The target is the protein component of ribonuclease P from Bellilinea, or possibly one domain of it: MKRKFRLRRSNDFKRVRQSGKSFTHPFVVLSVLSNEEGQLRIGITASKAVGSAVDRNRAKRRLRAVVDGLLPRMQAGWDVVLIARKPVLTADFEDLTQSVLELLTRAHVIVENGTRFDDRA

The starting binder is a nanobody: QVQLVESGGGVVQTGDSLMLSCTVSGHISSRAALGWFRQTPRKQREFVAAINRKFGFTIYGNSVKGRFTVSRDNAKNMVYLRMNSLKPEDTAVYFCAVGKNLLGFLRGPESIDYWGQGTQVTVSS

The predicted pose of the binder on its target:
């Protein structure tokens, strides 16, 4: 995930989690908050329940790979926090992608472009 | 091999509700997505809603979000579309579709593996 899309500071994670809207799935918790800067910023963390530091880092890497594949469909103007839960460690990558896509769609972060893609052709 | 049969279309009034059903026969992956597109005569097929078979994850087109609900019954191999608060703009042929995953529905009609024949929904003023 490119540096310009990263939400890095612990205060920013806390702000999004406290003031934003949250959506929960067995793999992932999503929190989103609109921002006035008009940018897309994404923070990824793992819950303590995931396990060791090694396990948490692996869970975070798996979620980053999912998010990287979805970036072209995510609209600007959102601070987004994803919290990996323990099942992320063993989930099939496709299943994880579908889960995150569903949560982002519920949160109105996804740009749905089926008709627009046809218009561009 | 894989066949999709829609039912439930018809003529209704603005504000009414309608439920479409689609029966899927043949083998499809447990990770497949089932869903709906719609088409008016001069336009390309527009994504409406889709559901992932394995977990029931759903996505919706912006024009129908909050009004339409997609659901499935894996035991009967069916997908449904409950359409509430219908508007004249919802008038279209509705197609049942099967794709590899939910993302395929967002990519558009060219990413869909199987299509139904379509069922007409007409919403009068």
């Amino acid at each position: 995930m490119k540096r310009k899309f990263r939400l890095r500071r612990s205060n920013d994670f806390k702000r999004v989690r406290q003031s934003g809207k949250s959506f929960t799935h067995p793999f992932v918790v999503l929190s989103v908050l609109s921002n006035e800067e008009g940018q897309l910023r994404i923070g990824i963390t793992a819950s303590k329940a995931v396990g060791s530091a090694v396990d948490r880092n692996r869970a975070k890497r798996r979620l980053r790979a999912v998010v990287d594949g979805l970036l072209p469909r995510m609209q600007a103007g959102w601070d987004v926090v994803l919290i990996a839960r323990k099942p992320v460690l063993t989930a099939d990558f496709e299943d994880l992608t579908q889960s995150v896509l569903e949560l982002l769609t519920r949160a109105h972060v996804i740009v749905e472009n089926g008709t627009r893609f046809d218009d561009r052709a | 091999q894989v066949q999709l049969v829609e039912s439930g279309g018809g003529v209704v009034q603005t504000g009414d509700s309608l439920m479409l059903s689609c029966t899927v026969s043949g083998h499809i992956s447990s990770r497949a997505a089932l869903g709906w597109f719609r088409q008016t005569p001069r336009k390309q097929r527009e994504f409406v809603a889709a559901i992932n078979r394995k977990f029931g994850f759903t996505i919706y087109g912006n024009s129908v979000k909050g009004r339409f609900t997609v659901s499935r019954d894996n035991a009967k191999n069916m997908v449904y579309l409950r359409m509430n608060s219908l508007k004249p703009e919802d008038t279209a042929v509705y197609f049942c579709a099967v794709g590899k995953n939910l993302l395929g529905f967002l990519r558009g009609p060219e990413s869909i593996d199987y299509w139904g024949q379509g069922t007409q929904v007409t919403v009068s003023s």

The site centers on a helical stretch of the target running from E94 to T105, flanked by H25, F27, R73 and nearby loops. One end is acidic, with D92, E94 and D95 close together. Farther along come the polar Q98, the hydrophobic L101 and the positively charged R73. The nanobody meets this surface with all three CDR loops and a little of its framework. Residues are numbered sequentially along each chain, not by an antibody scheme.

All structures and binding effects here come from computation, not measurement. Each design edits the baseline, the best sequence found so far.

The first design makes two edits in CDR2, N52D and I59L. The binder's N52 only grazes the target's Q98, while I59 rests against the target's T105. By the model's reckoning, this variant is a far weaker binder than the baseline. It has no reliable pose, so there are no new contacts to read. An added negative charge may be unwelcome near an acidic helix, or leucine's different branching may spoil the fit, but the two effects cannot be separated.

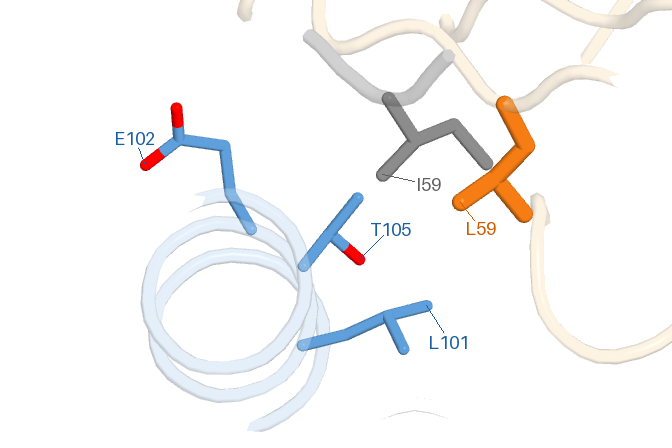
I59L beside target L101, E102 and T105, with the old side chain in gray, the new one in orange and target residues in blue. Each close-up shows one of several predicted models, with close polar atoms joined by dashes; a bond that most other predictions lack is treated as absent in the text.

Next comes L102F in CDR3. The binder's L102 lies against the target's Q98 and hydrogen-bonds to it through the backbone. Taken on its own, L102F is predicted to disfavor binding strongly. The model cannot place the variant with confidence. Phenylalanine is still hydrophobic, but its larger, rigid ring may push the loop out of position for that hydrogen bond.

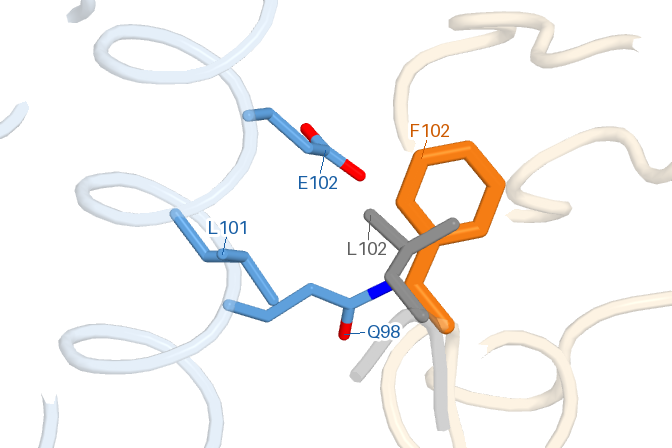
L102F with target Q98, L101 and E102.

Another design pairs R31V with L106W. In CDR1, R31 touches the target's D92 and E94 and forms salt bridges with D92 and D95. In CDR3, L106 sits against the target's R73 and L101. The computed outcome is much looser binding than the baseline's, with no dependable pose. Valine gives up the charge that complements the acidic patch, and tryptophan needs much more room than leucine. Either could be responsible.

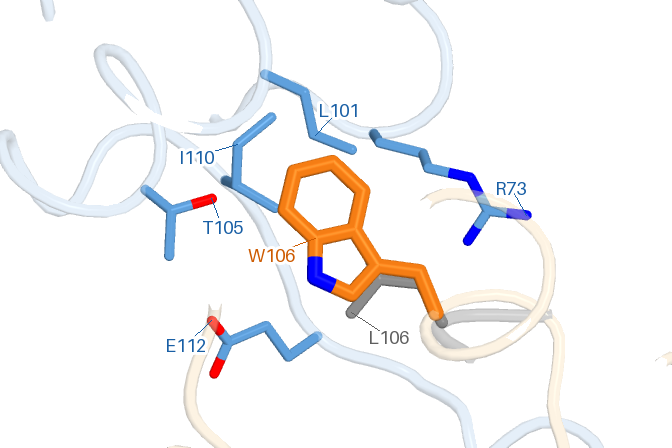
L106W laid onto the earlier design's pose, near target R73, L101, T105, I110 and E112.

N52G removes the binder side chain that brushes the target's Q98. Bearing this substitution, the nanobody is expected to bind far less strongly, and its placement becomes uncertain. So light a contact does not explain so large a loss. Asparagine may help hold CDR2 in shape, a job that flexible glycine would do poorly.

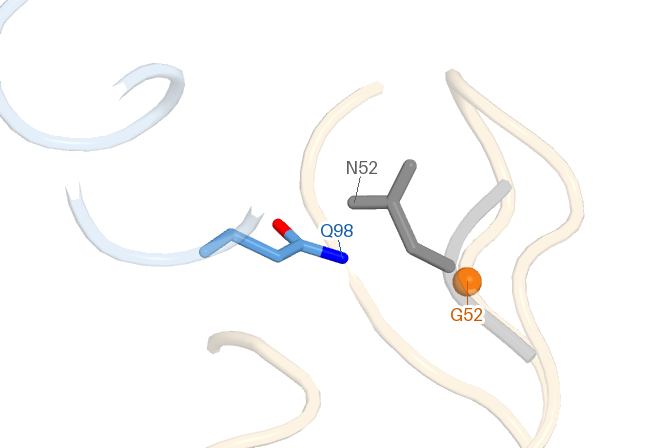
N52G next to target Q98.

R31H and L106D revisit the binder's salt bridges to target D92 and D95 and its packing on target R73 and L101. In the model, the pair appears highly detrimental to binding. No trustworthy complex emerges. Histidine is shorter than arginine and mostly uncharged at neutral pH, while aspartate would put a charge against the target's greasy L101. Both are plausible costs.

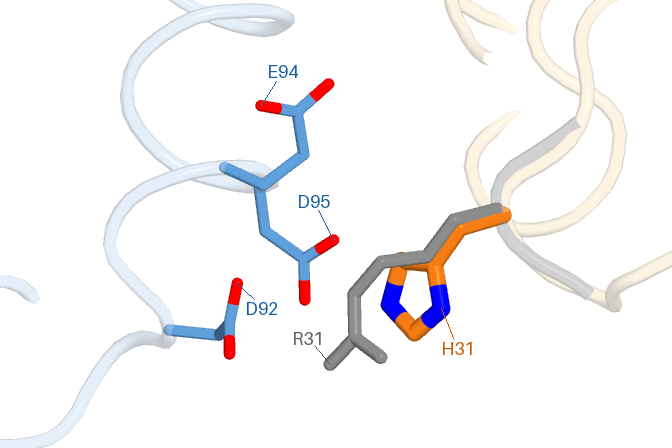
R31H laid onto the earlier design's pose, facing target D92, E94 and D95.

L102Q puts a polar side chain where the binder's leucine lies on the target's Q98. The model rates this variant a far weaker binder than the baseline and finds no convincing pose. Since phenylalanine also fares badly here, the position seems to need both leucine's shape and its nonpolar surface.

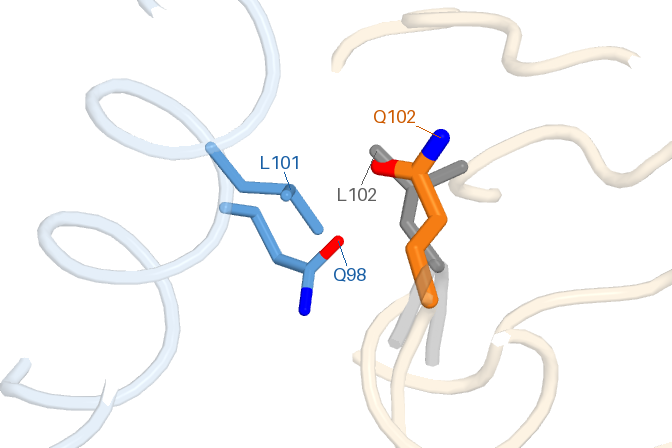
L102Q with target Q98 and L101.

The next design combines K54Y with L106W. The binder's K54 leans on the target's D95 and forms a salt bridge with it, while L106 touches target R73 and L101. Taken together, the edits are predicted to disfavor binding heavily, and the pose is again unresolved. Both designs containing W106 fare badly, but each also removes a positive charge from the acidic patch, so the tryptophan cannot be singled out.

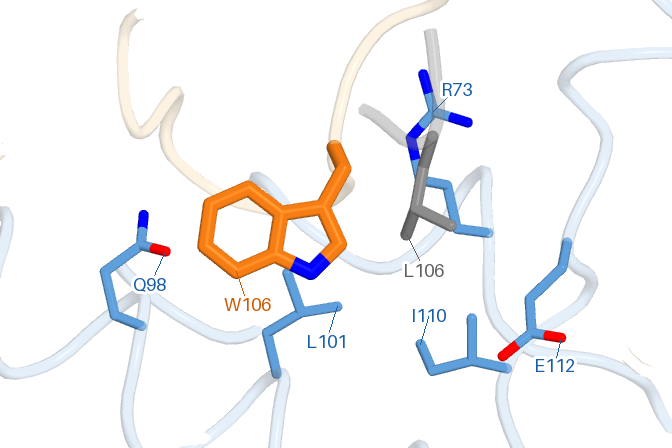
L106W laid onto the earlier design's pose, among target R73, Q98, L101, I110 and E112.

F57V arrives with R107G. The binder's F57 spreads its ring over the target's H25, Q98, S99 and E102, whereas R107 barely reaches the target's R73 and F117. The calculation points to a much looser binder, with no settled pose. Valine probably covers too little of the surface under the ring, though a glycine could also loosen CDR3.

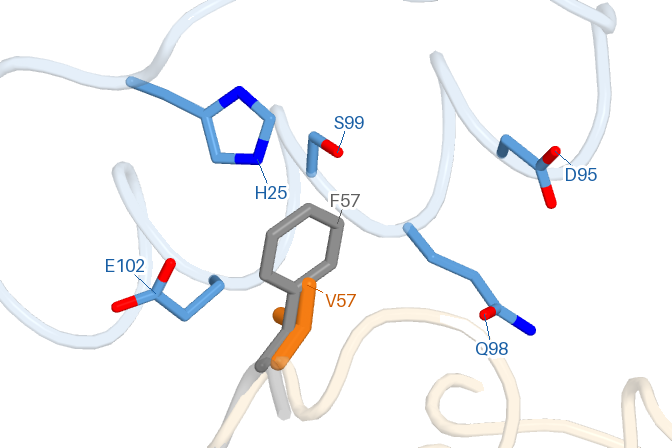
F57V with target H25, D95, Q98, S99 and E102.

Now consider F55Y with P109N. The binder's F55 nestles against the target's F27 and D95, and P109 makes no lasting target contact. With these substitutions, the nanobody is modelled to bind less strongly. Without a reliable pose, the cause stays open. Tyrosine's hydroxyl may be awkward to accommodate, or CDR3 may miss the stiffness of proline.

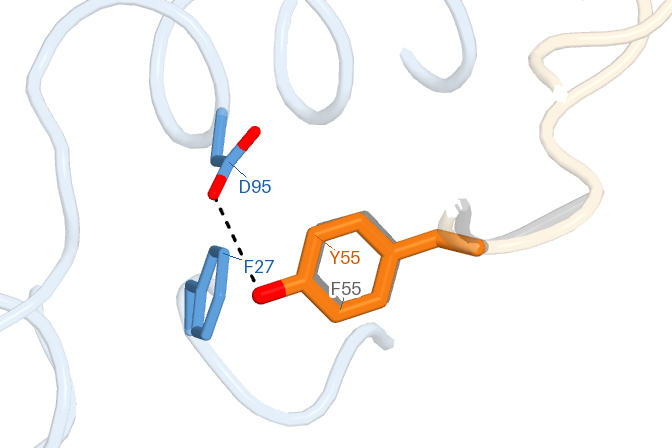
F55Y beside target F27 and D95.

F57W enlarges the binder ring that covers target H25, Q98, S99 and E102. The edit appears beneficial to predicted binding. Tryptophan touches the same residues, and its broader face probably covers them more fully, which fits the poor showing of the valine design. Elsewhere, the binder's R31 gains a backbone hydrogen bond to target Q98, and L106 loses its packing on target R73. W57 joins the baseline.

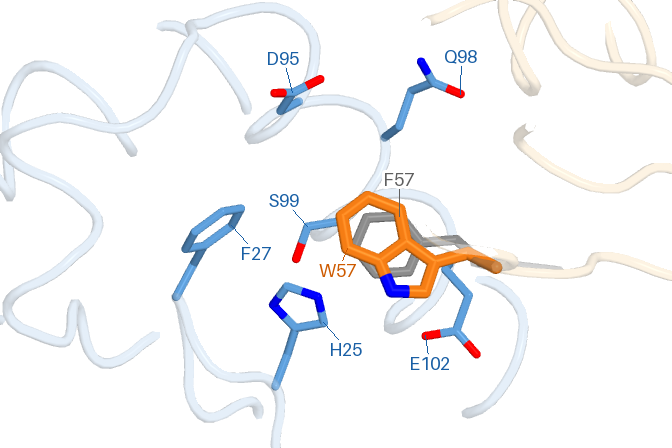
F57W with target H25, F27, D95, Q98, S99 and E102.

L106V and R107D change neighbors in CDR3. In the current baseline, L106 touches the target's L101 and E112 and makes a backbone hydrogen bond to its R73. The binder's R107 sits close to that same arginine, positive charge against positive charge. By the model's reckoning, this variant is a stronger binder than the baseline.

V106 now tucks against target L101 and I110, and D107 forms a salt bridge with R73. Turning repulsion into attraction is an appealing explanation, although valine's fit may contribute too. Farther away, the binder's I59 gains contact with target E102, and N62 hydrogen-bonds to target H108. R31 adds a salt bridge to target E94 but loses its packing on D92 and E94 and its hydrogen bond to Q98. Both edits are carried forward.

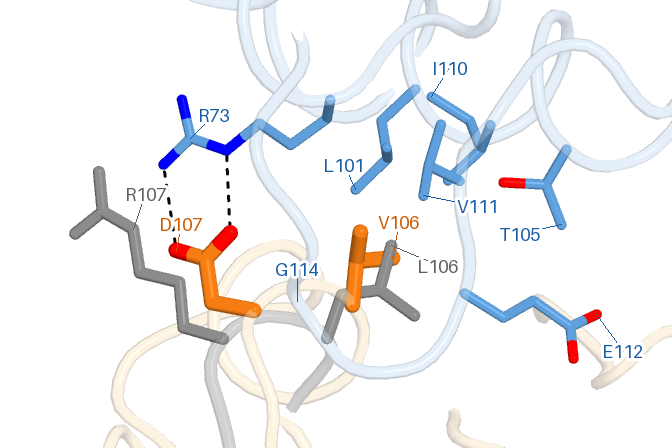
L106V and R107D with target R73, L101, T105, I110, V111, E112 and G114.

The following design makes W57F and D107M. At this stage the binder's W57 covers target H25, F27, D95, Q98 and S99, and D107 pairs with target R73. Together, the edits are expected to disfavor binding sharply. The model offers no firm pose. Shrinking the ring and removing the salt bridge probably both cost something, in unknown shares. The baseline stays as it is.

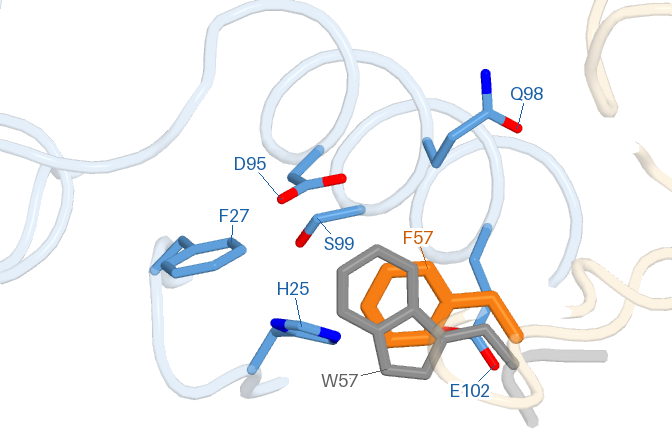
W57F with target H25, F27, D95, Q98, S99 and E102.

G99A adds a methyl group to a CDR3 residue that has no steady contact with the target. The computed result is a binder roughly on par with the baseline. Alanine also stays clear of the target, which probably explains the indifference, though the binder's W57 loses touch with target D95. The edit is not kept.

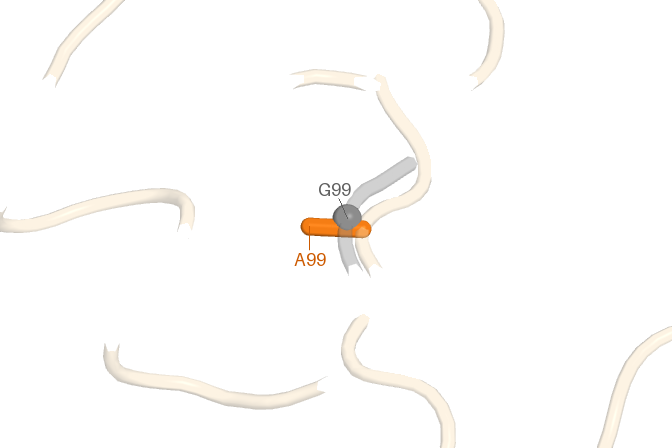
G99A, with no target residue close enough to be drawn.

R31T and D107E alter charged contacts at opposite ends of the site. The binder's R31 forms salt bridges with target D92, E94 and D95, and D107 forms one with target R73. Carrying both substitutions, the nanobody is predicted to bind far less strongly, with no credible pose. Threonine cannot supply the lost positive charge. Glutamate keeps its negative one, but may be too long for the same geometry. Neither edit is adopted.

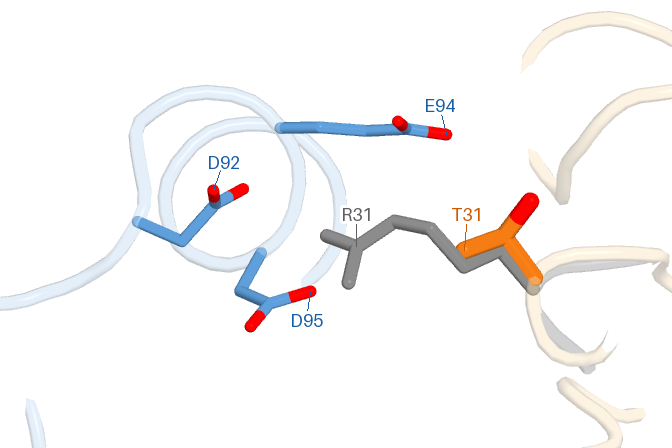
R31T laid onto the earlier design's pose, facing target D92, E94 and D95.

R31K is then paired with G99A. The binder's R31 bridges to the target's acidic D92, E94 and D95, while G99 stays off the target. In the model, the combination appears beneficial to binding. K31 only skims target D92 and E94, A99 still has no steady contact, and the binder's L103 gains packing on target T97. With the salt bridges gone, the contacts do not readily explain the gain. G99A alone is about neutral, which points to lysine or to the two edits cooperating. Lysine does keep a positive charge near the acidic patch, unlike valine, histidine or threonine. Both edits are kept.

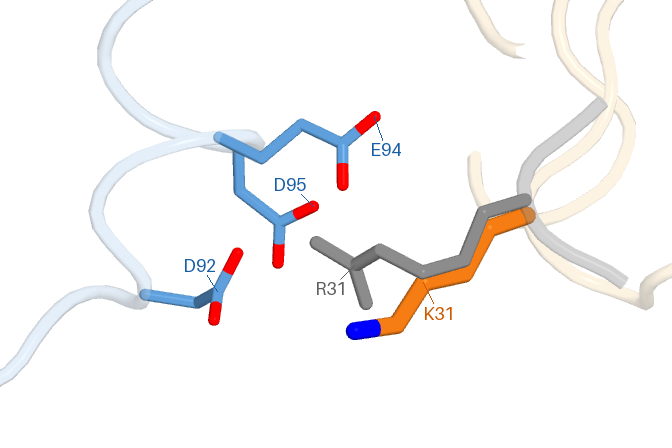
R31K beside target D92, E94 and D95.

That design is the overall best. It carries R31K, F57W, G99A, L106V and R107D, has a confidently modelled interface, and is predicted to bind far better than the starting nanobody.

Its sequence is: QVQLVESGGGVVQTGDSLMLSCTVSGHISSKAALGWFRQTPRKQREFVAAINRKFGWTIYGNSVKGRFTVSRDNAKNMVYLRMNSLKPEDTAVYFCAVAKNLLGFVDGPESIDYWGQGTQVTVSS

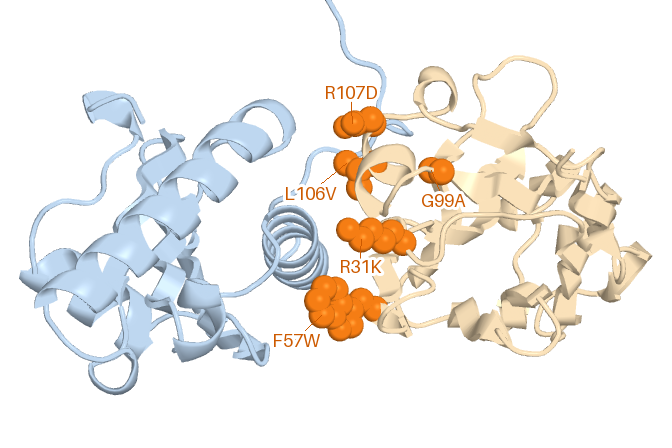
The whole final complex, with the target in pale blue, the binder in pale orange and side chains that differ from the start as orange spheres.

For this target, the predictions favor positive charge facing the acidic end of the site: lysine at binder position 54 to pair with target D95, and lysine over arginine at 31, at least alongside A99. They favor a broad aromatic at 57, tryptophan being the best tried, with F55 and I59 packing along the same helix. The target's Q98 takes hydrogen bonds from the binder's N52 and the backbone of L102, and both residues are best left alone. Around the target's L101, the model prefers the aliphatic L103 and V106, with aspartate at 107 to meet target R73. At the edges, the binder's N101 hydrogen-bonds to target E94, and framework residues N62 and K65 to target H108.

The predictions argue most directly against glycine at binder position 52 and phenylalanine or glutamine at 102. With less certainty, because these edits come in pairs, they discourage neutral residues at 31 or 54, a small side chain at 57, a bulky or charged one at 106, and anything other than aspartate among the residues tried at 107.